The target is a zinc-finger domain-containing protein from Anaerolineae, possibly just one domain of it.

Target sequence: MSEDCMLNVSQVKKLVRTIVAFRHDEMTCEICFHALDRYVEMTLEGKNAAEAMPLVQSHLQGCTECGEEFQALLEALKAIEDAHEG

Starting nanobody, numbered sequentially along the chain: EVQLLESGGGLVQPGGSLRLSCAASGRIGIILRMAWFRQAPGKERELVSEILLRGKINYADSVKGRFTISRDNSKNTLYLQMNSLKPEDTAVYYCNANIWQGRQATNYWGQGTLVTVSS

The predicted pose of the binder on its target:
């Protein structure tokens, strides 16, 4: 039988990474974005957003792009509120 | 993509009331601020009232006590209840929304609805 059917080390590593990724109970960036308004509101109210929304917290800690978006959104909302203080 | 549609304008006598609505549709991100502006003929557009994401409300001095802004977050709809209307309230009223669309906030404007206060 053909010996050409063997997987190489690179192919095995890629397969293992794919399997591990599917085992995580993580939210996607799209799902996280749809929750950011509530998360940012709780943060600005001084509530414990991380405790109330732990999947969002976990995603923001693990995804650089969503973490940067959260910080940018927070700054934008603070700037709007500061500009409209009476 | 985001569209703001005002309604509720019309002709009313002094002392009367009108309720304006502004419905937001399309791909709506996070609404940071919604506001009503108005522009009378020959004048600059002016802020009438605004409501921020966290519920802060501001009114122009000329409408305090007579106008009430509100929103229905489930429908992405902004309202302006206008009571004790005066001829000087005659203007085109515009809806404005500042919406976070994933990287930055963008201002959107409606086409306007005419309010005429005349006997």
């Amino acid at each position: 039988m053909s010996e050409d059917c063997m997987l190489n080390v690179s192919q095995v590593k890629k397969l293992v990474r794919t399997i591990v990724a599917f085992r995580h109970d993580e939210m996607t960036c799209e799902i996280c974005f749809h929750a950011l308004d509530r998360y940012v509101e709780m943060t600005l109210e001084g509530k414990n957003a991380a405790e109330a929304m732990p999947l969002v917290q976990s995603h923001l800690q693990g995804c650089t792009e969503c973490g940067e978006e959260f910080q940018a959104l927070l700054e934008a909302l603070k700037a709007i509120e500061d500009a409209h203080e009476g | 993509e985001v569209q703001l549609l005002e309604s509720g304008g019309g002709l009313v006598q002094p002392g009367g009331s009108l309720r304006l609505s502004c419905a937001a549709s399309g791909r709506i991100g996070i609404i940071l601020r919604m506001a009503w502006f108005r522009q009378a003929p020959g004048k600059e557009r002016e802020l009438v009232s605004e409501i921020l994401l966290r519920g802060k409300i501001n009114y122009a001095d000329s409408v305090k006590g007579r106008f009430t802004i509100s929103r229905d977050n489930s429908k992405n709809t902004l309202y302006l209840q206008m009571n004790s209307l005066k001829p000087e309230d005659t203007a085109v009223y515009y809806c404005n929304a500042n919406i976070w669309q994933g990287r930055q906030a963008t201002n959107y404007w409606g086409q306007g609805t005419l309010v005429t206060v005349s006997s």

All structures, and all gains or losses in binding, are computed predictions that no measurement has confirmed.

The first step is T106→Y in the nanobody's CDR3, where the threonine has no steady contact with the target. Predicted binding is essentially unchanged, and the starting design remains the incumbent, the best so far. The tyrosine finds no steady partner either, probably because this position lies too far from the target.

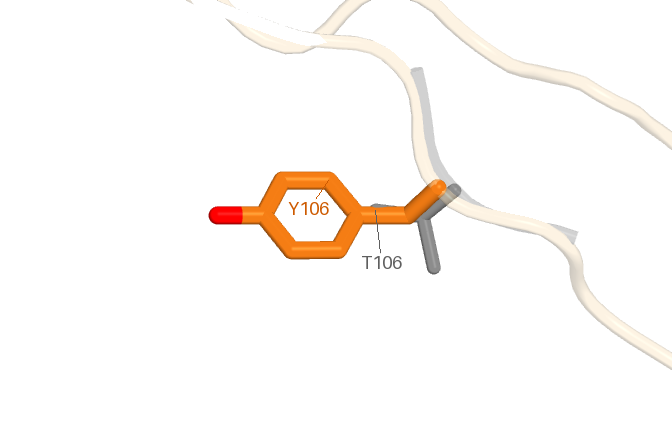
T106→Y, with no target residue near enough to draw; close-ups show the old side chain in gray, the new one in orange and target residues in blue. Dashes in these pictures mark polar contacts in a single prediction; some don't hold up in repeat predictions, and the text doesn't count them.

Next comes G102→Q, also in CDR3, where the glycine only grazes target F33 and E69. The modelled interface holds level, and the change is not kept. The glutamine just brushes target E69. Elsewhere, binder R103 gains packing and a salt bridge with target E68 and binder L53 meets target D37, while binder I30 loses target L36. These shifts apparently yield no net benefit.

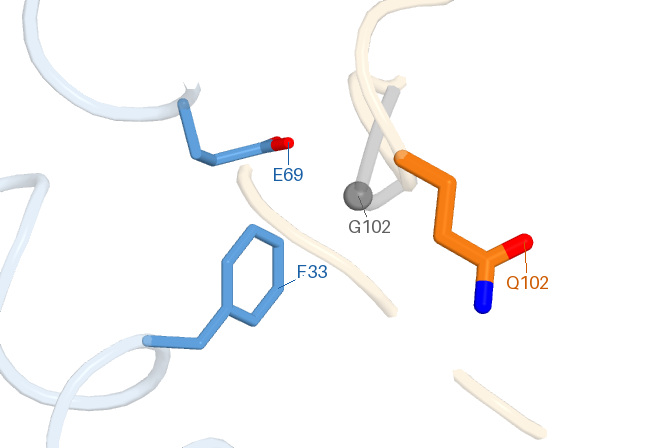
G102→Q beside target F33 and E69.

L32→Y + N98→I alters a CDR1 leucine that rests against target I80 and a CDR3 asparagine that lightly touches the same residue. The variant is much less likely to bind, by the model, and is discarded. It has no reliable placement on the target, so its contacts cannot be read. The larger tyrosine may crowd the target helix, but either change could be responsible.

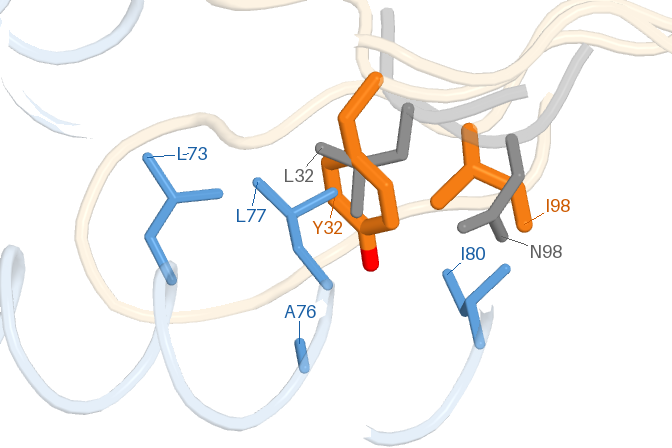
L32→Y + N98→I near target L73, A76, L77 and I80.

L32→R changes that leucine alone, again at its contact with target I80. This is predicted to destabilize the complex severely, so the leucine stays. The model cannot settle on a bound arrangement. The nearby target side chains are nonpolar, and burying a charge among them would probably cost favorable interactions with water while offering no acidic partner in return.

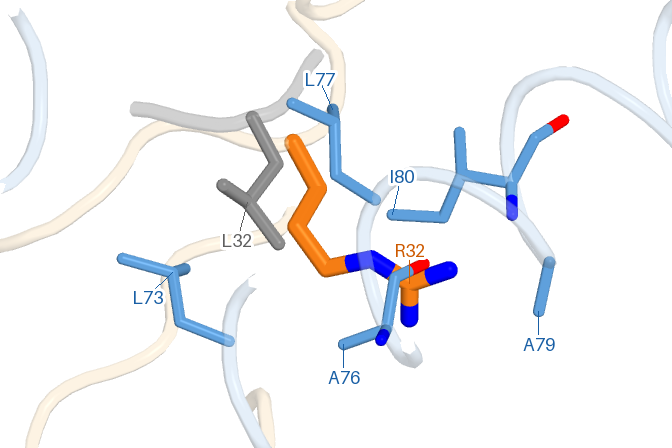
L32→R laid onto the earlier design's pose, with target L73, A76, L77, A79 and I80.

In CDR2, L52→R replaces a leucine lying against target I80 and E81. The change is predicted to diminish binding and is dropped. No dependable pose emerges. An arginine near a glutamate can look attractive, but the site also includes an isoleucine, and a compact hydrophobic side chain may suit it better than a long charged one.

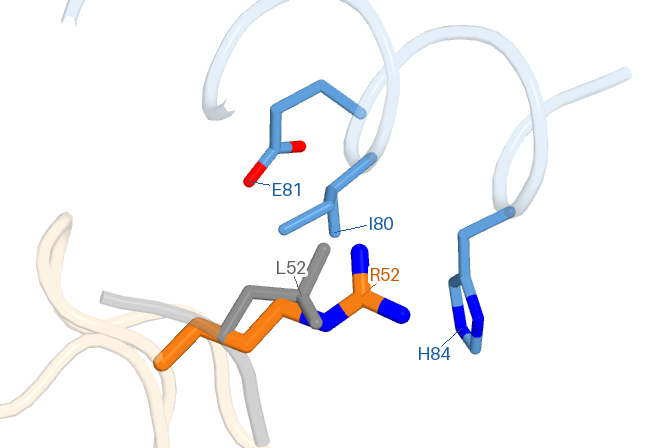
L52→R with target I80, E81 and H84.

I30→A + N98→A shortens two side chains. The CDR1 isoleucine sits against target F33, L36 and D37, whereas the asparagine only skims target I80. The modelled interface deteriorates sharply, and the incumbent stands. With no trustworthy pose, the reason must be inferred from the old contacts: alanine could replace little of the isoleucine's packing, although position 98 may also contribute.

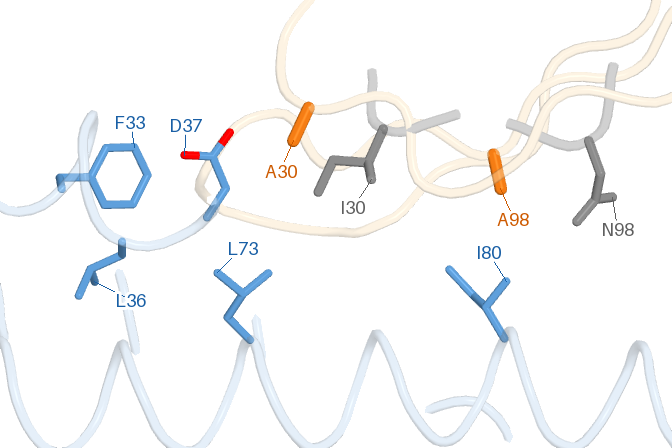
I30→A + N98→A with target F33, L36, D37, L73 and I80.

The following step, L52→Y + R103→K, combines the leucine that contacts target I80 and E81 with a CDR3 arginine that grazes target E69. By the model, this variant is less likely to bind, and it is set aside.

The tyrosine keeps the leucine's partners and adds packing and a hydrogen bond with target H84, while the lysine has no steady contact. Binder R33 reaches target I80, and binder K56 forms a salt bridge with target E85. However, binder L32 loses target I80, and binder N58 loses its hydrogen bond to the backbone of target H84. The ring may gain its contacts at its neighbors' expense, though the lysine's share is unknown.

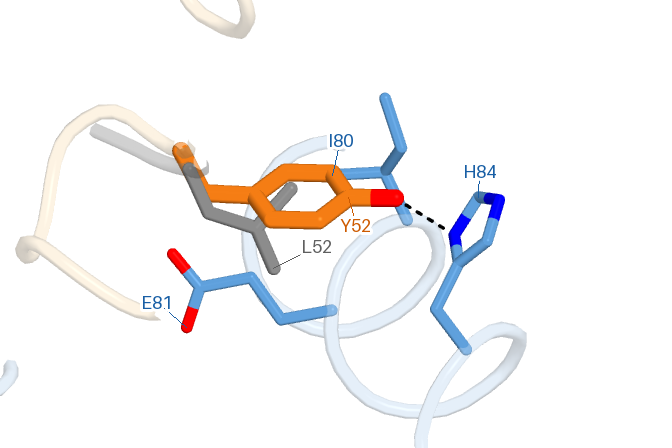
L52→Y with target I80, E81 and H84.

R33→N + N98→W changes a CDR1 arginine that leans on target H84, along with the asparagine at the edge of target I80. The pair is predicted to destabilize the complex and is not retained. The nanobody's position becomes uncertain. The short asparagine may fall short of the histidine, or the tryptophan may be too bulky; this step cannot distinguish the two.

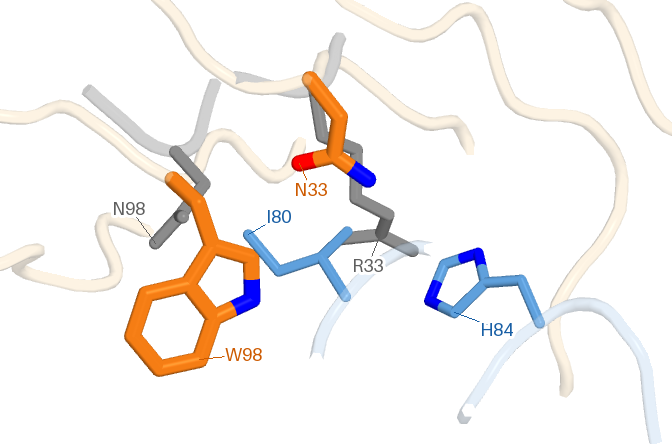
R33→N + N98→W near target I80 and H84.

R33→Y acts on the same arginine, the one against target H84, with no other change. The modelled interface improves, and this variant becomes the incumbent. The tyrosine preserves the H84 contact and also packs against target I80. A flat aromatic ring plausibly covers both histidine and isoleucine better than a flexible charged chain does.

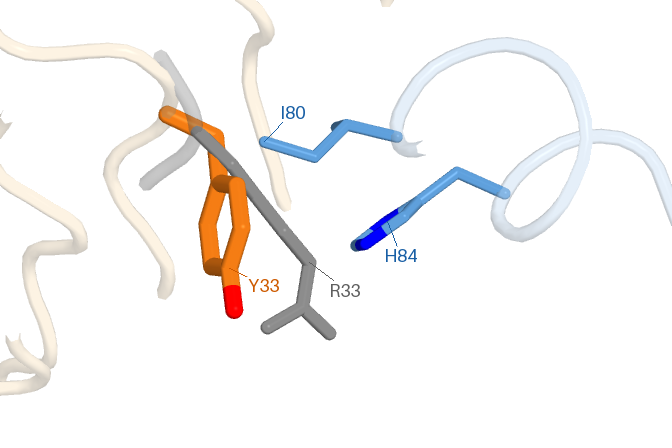
R33→Y with target I80 and H84.

On this background comes G29→W + L52→N. The CDR1 glycine brushes target F33, and the leucine now contacts target I80, E81 and H84. Together the changes are predicted to diminish binding greatly, and both are rejected. The model finds no convincing way to seat the variant. Asparagine gives up hydrophobic surface, and tryptophan may clash or restrict a loop that needs glycine's flexibility, so both are suspects.

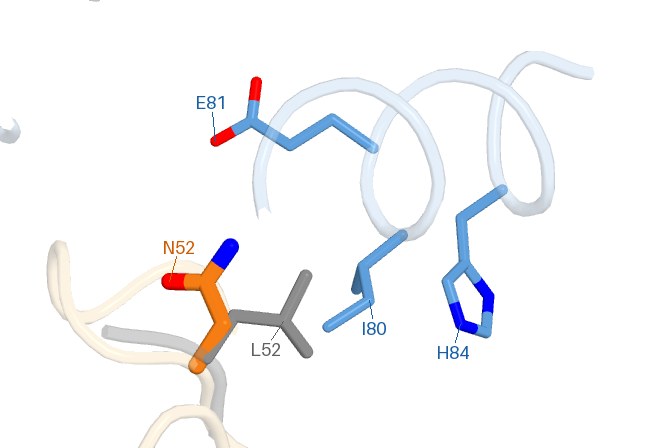
L52→N with target I80, E81 and H84.

L32→A + G102→P alters the leucine against target I80 and the glycine that skims target F33 and E69. The modelled interface deteriorates badly, leaving the incumbent in place. The alanine makes only faint contact with target L77 and I80, while the proline packs against target F33. A gap at position 32 is a plausible cause, though proline could also constrain CDR3 unfavorably.

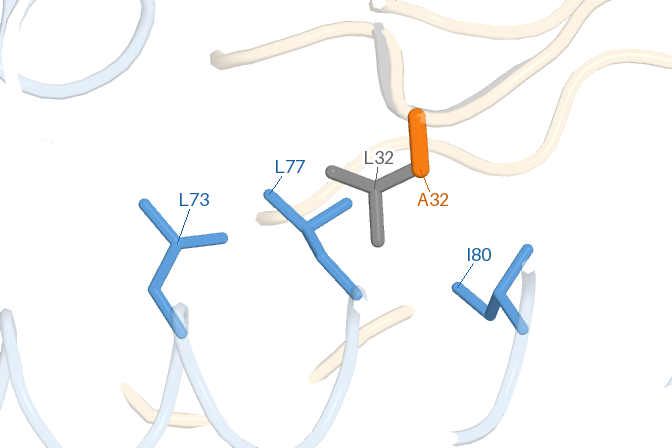
L32→A with target L73, L77 and I80.

I30→L exchanges the isoleucine on target F33, L36 and D37 for its isomer. The result is far less likely to bind, by the model, and isoleucine is retained. The leucine keeps target D37 and picks up L73 but loses F33 and L36. Binder W100 also loses its packing on target F33. Moving the side chain's branch one carbon outward seems to disrupt the fit around that phenylalanine, which suggests that shape matters here as well as hydrophobicity.

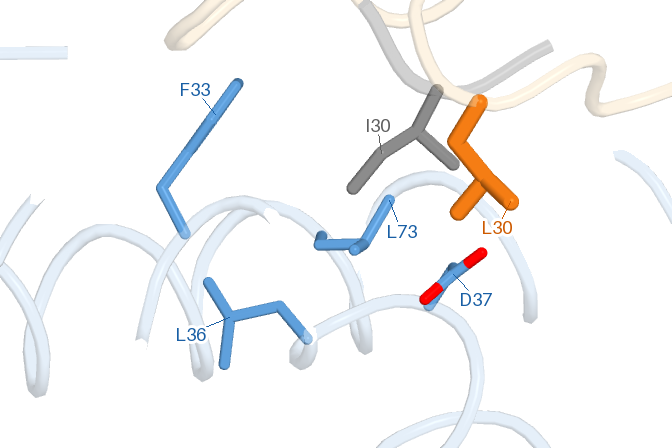
I30→L with target F33, L36, D37 and L73.

N58→K + G102→N replaces a CDR2 asparagine, hydrogen-bonded to the backbone of target H84, and the glycine near target F33 and E69. The pair is predicted to stabilize the complex, and both changes join Y33 in the incumbent.

The lysine only grazes target H84 and G86, and the new asparagine has no steady contact, so their own contacts do not explain the gain. Binder R103 now packs against target E68 and E69 and hydrogen-bonds to the backbone of target E65, while binder W100 loses its packing on E69. A shift in CDR3 might help, as might extra positive charge near an acidic target, but neither change can be credited alone.

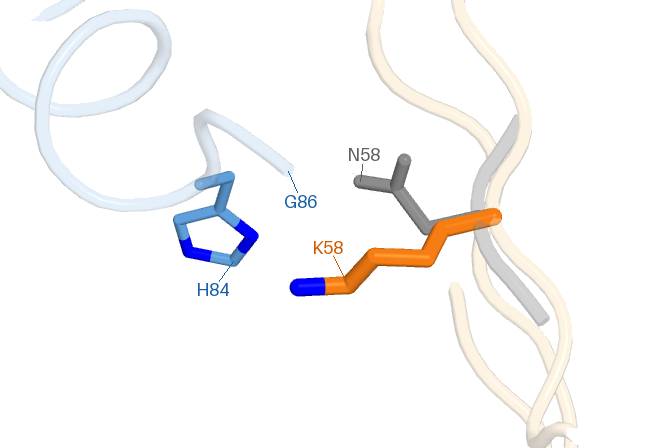
N58→K with target H84 and G86.

L53→F enlarges a CDR2 leucine that, in the incumbent, touches target D37 and L77. The change is predicted to boost binding and is carried forward. The phenylalanine retains those partners and extends to target V40, E41 and L44. Binder W100 regains its packing on target E69, though binder L52 and R54 stop packing on target E81. The broader ring probably fills space between the target's helices that leucine leaves open.

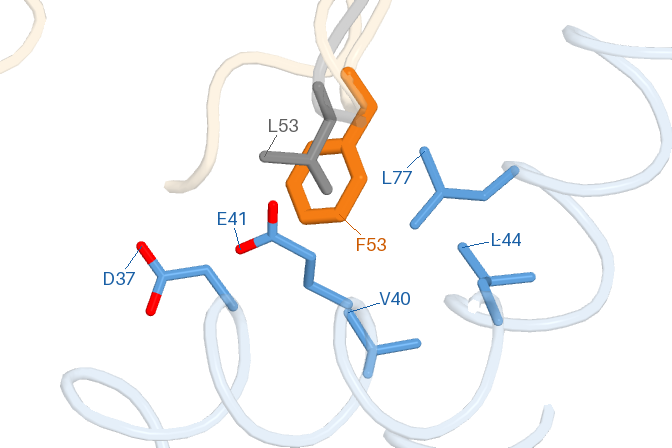
L53→F with target D37, V40, E41, L44 and L77.

Next door, R54→T replaces an arginine that lies against target L44, hydrogen-bonds to its backbone and forms a salt bridge with target E81. The modelled interface deteriorates, so the arginine stays. Threonine makes only glancing contact with L44 and E81, and binder L52's renewed packing on E81 does not compensate. The short, neutral side chain likely lacks both the reach and the charge this site favors.

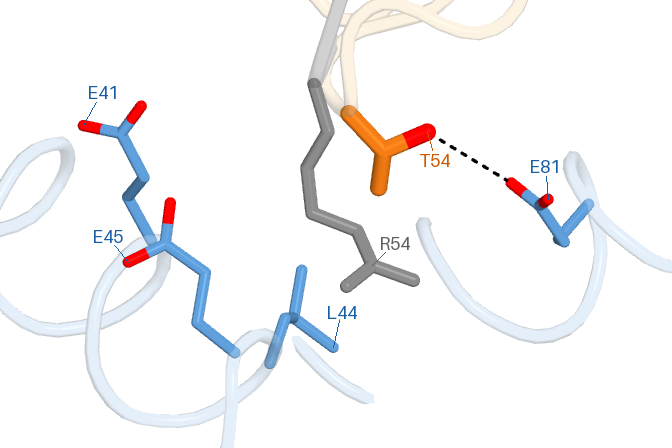
R54→T with target E41, L44, E45 and E81.

R54→N puts an amide in place of that arginine, which spans target L44 and E81. It is predicted to destabilize the complex substantially and is not adopted. Asparagine hydrogen-bonds to E81, but the salt bridge and the L44 contacts disappear. Binder R103 gains a salt bridge with target E65, while binder F53 loses target V40 and binder W100 loses its packing on target E69. As with threonine, a short neutral residue seems unable to do the arginine's work, and the wider loss of packing may explain the larger penalty.

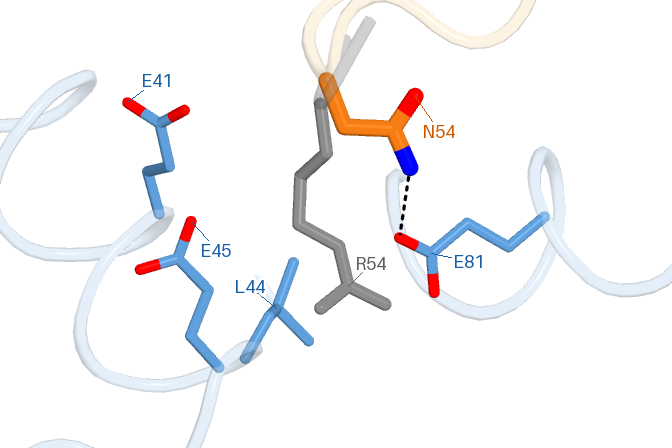
R54→N with target E41, L44, E45 and E81.

The best design overall carries R33→Y + L53→F + N58→K + G102→N. Its interface is confidently modelled, and it is much more likely to bind than the starting nanobody, by the model.

Final sequence: EVQLLESGGGLVQPGGSLRLSCAASGRIGIILYMAWFRQAPGKERELVSEILFRGKIKYADSVKGRFTISRDNSKNTLYLQMNSLKPEDTAVYYCNANIWQNRQATNYWGQGTLVTVSS

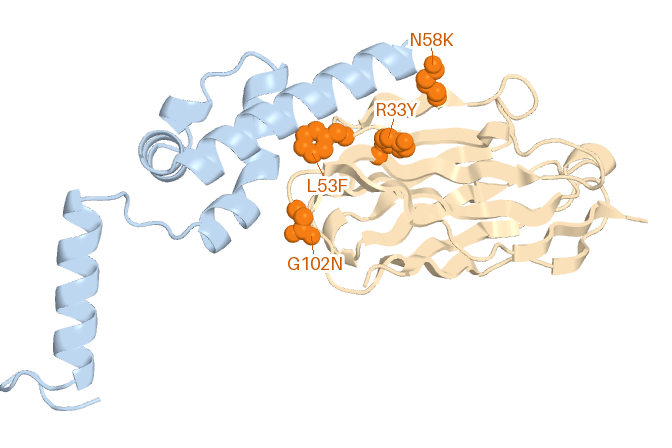
The whole final complex, with the target in pale blue, the binder in pale orange and side chains that differ from the start as orange spheres.

For this target, the predictions favor a closely fitted hydrophobic core on the helices. Binder position 30 prefers isoleucine against target F33, and position 32 favors leucine against target L77 and I80. Aromatic rings suit position 33, where tyrosine covers target I80 and H84, and position 53, where phenylalanine spans target D37, V40, E41, L44 and L77. Leucine remains the best choice tried at 52, beside target H84. Binder W100, never varied, makes broad contact with target F33, E69, A72, L73 and A76.

Around this core, the predictions favor long basic side chains facing target glutamates, most clearly binder R54, which joins target L44 and E81. Binder K56 pairs with target E85, binder R103 pairs with target E68, and binder E50 hydrogen-bonds to target H84, though none is tested alone. K58 and N102 are supported only as a pair.

The predictions argue against arginine at binder positions 32 and 52, leucine at 30 and short neutral residues at 54. Shrinking 30 or 32, or replacing N98, also fares poorly, but only combined changes test these. Added bulk is favored where it extends existing packing while leaving the neighboring fit largely intact.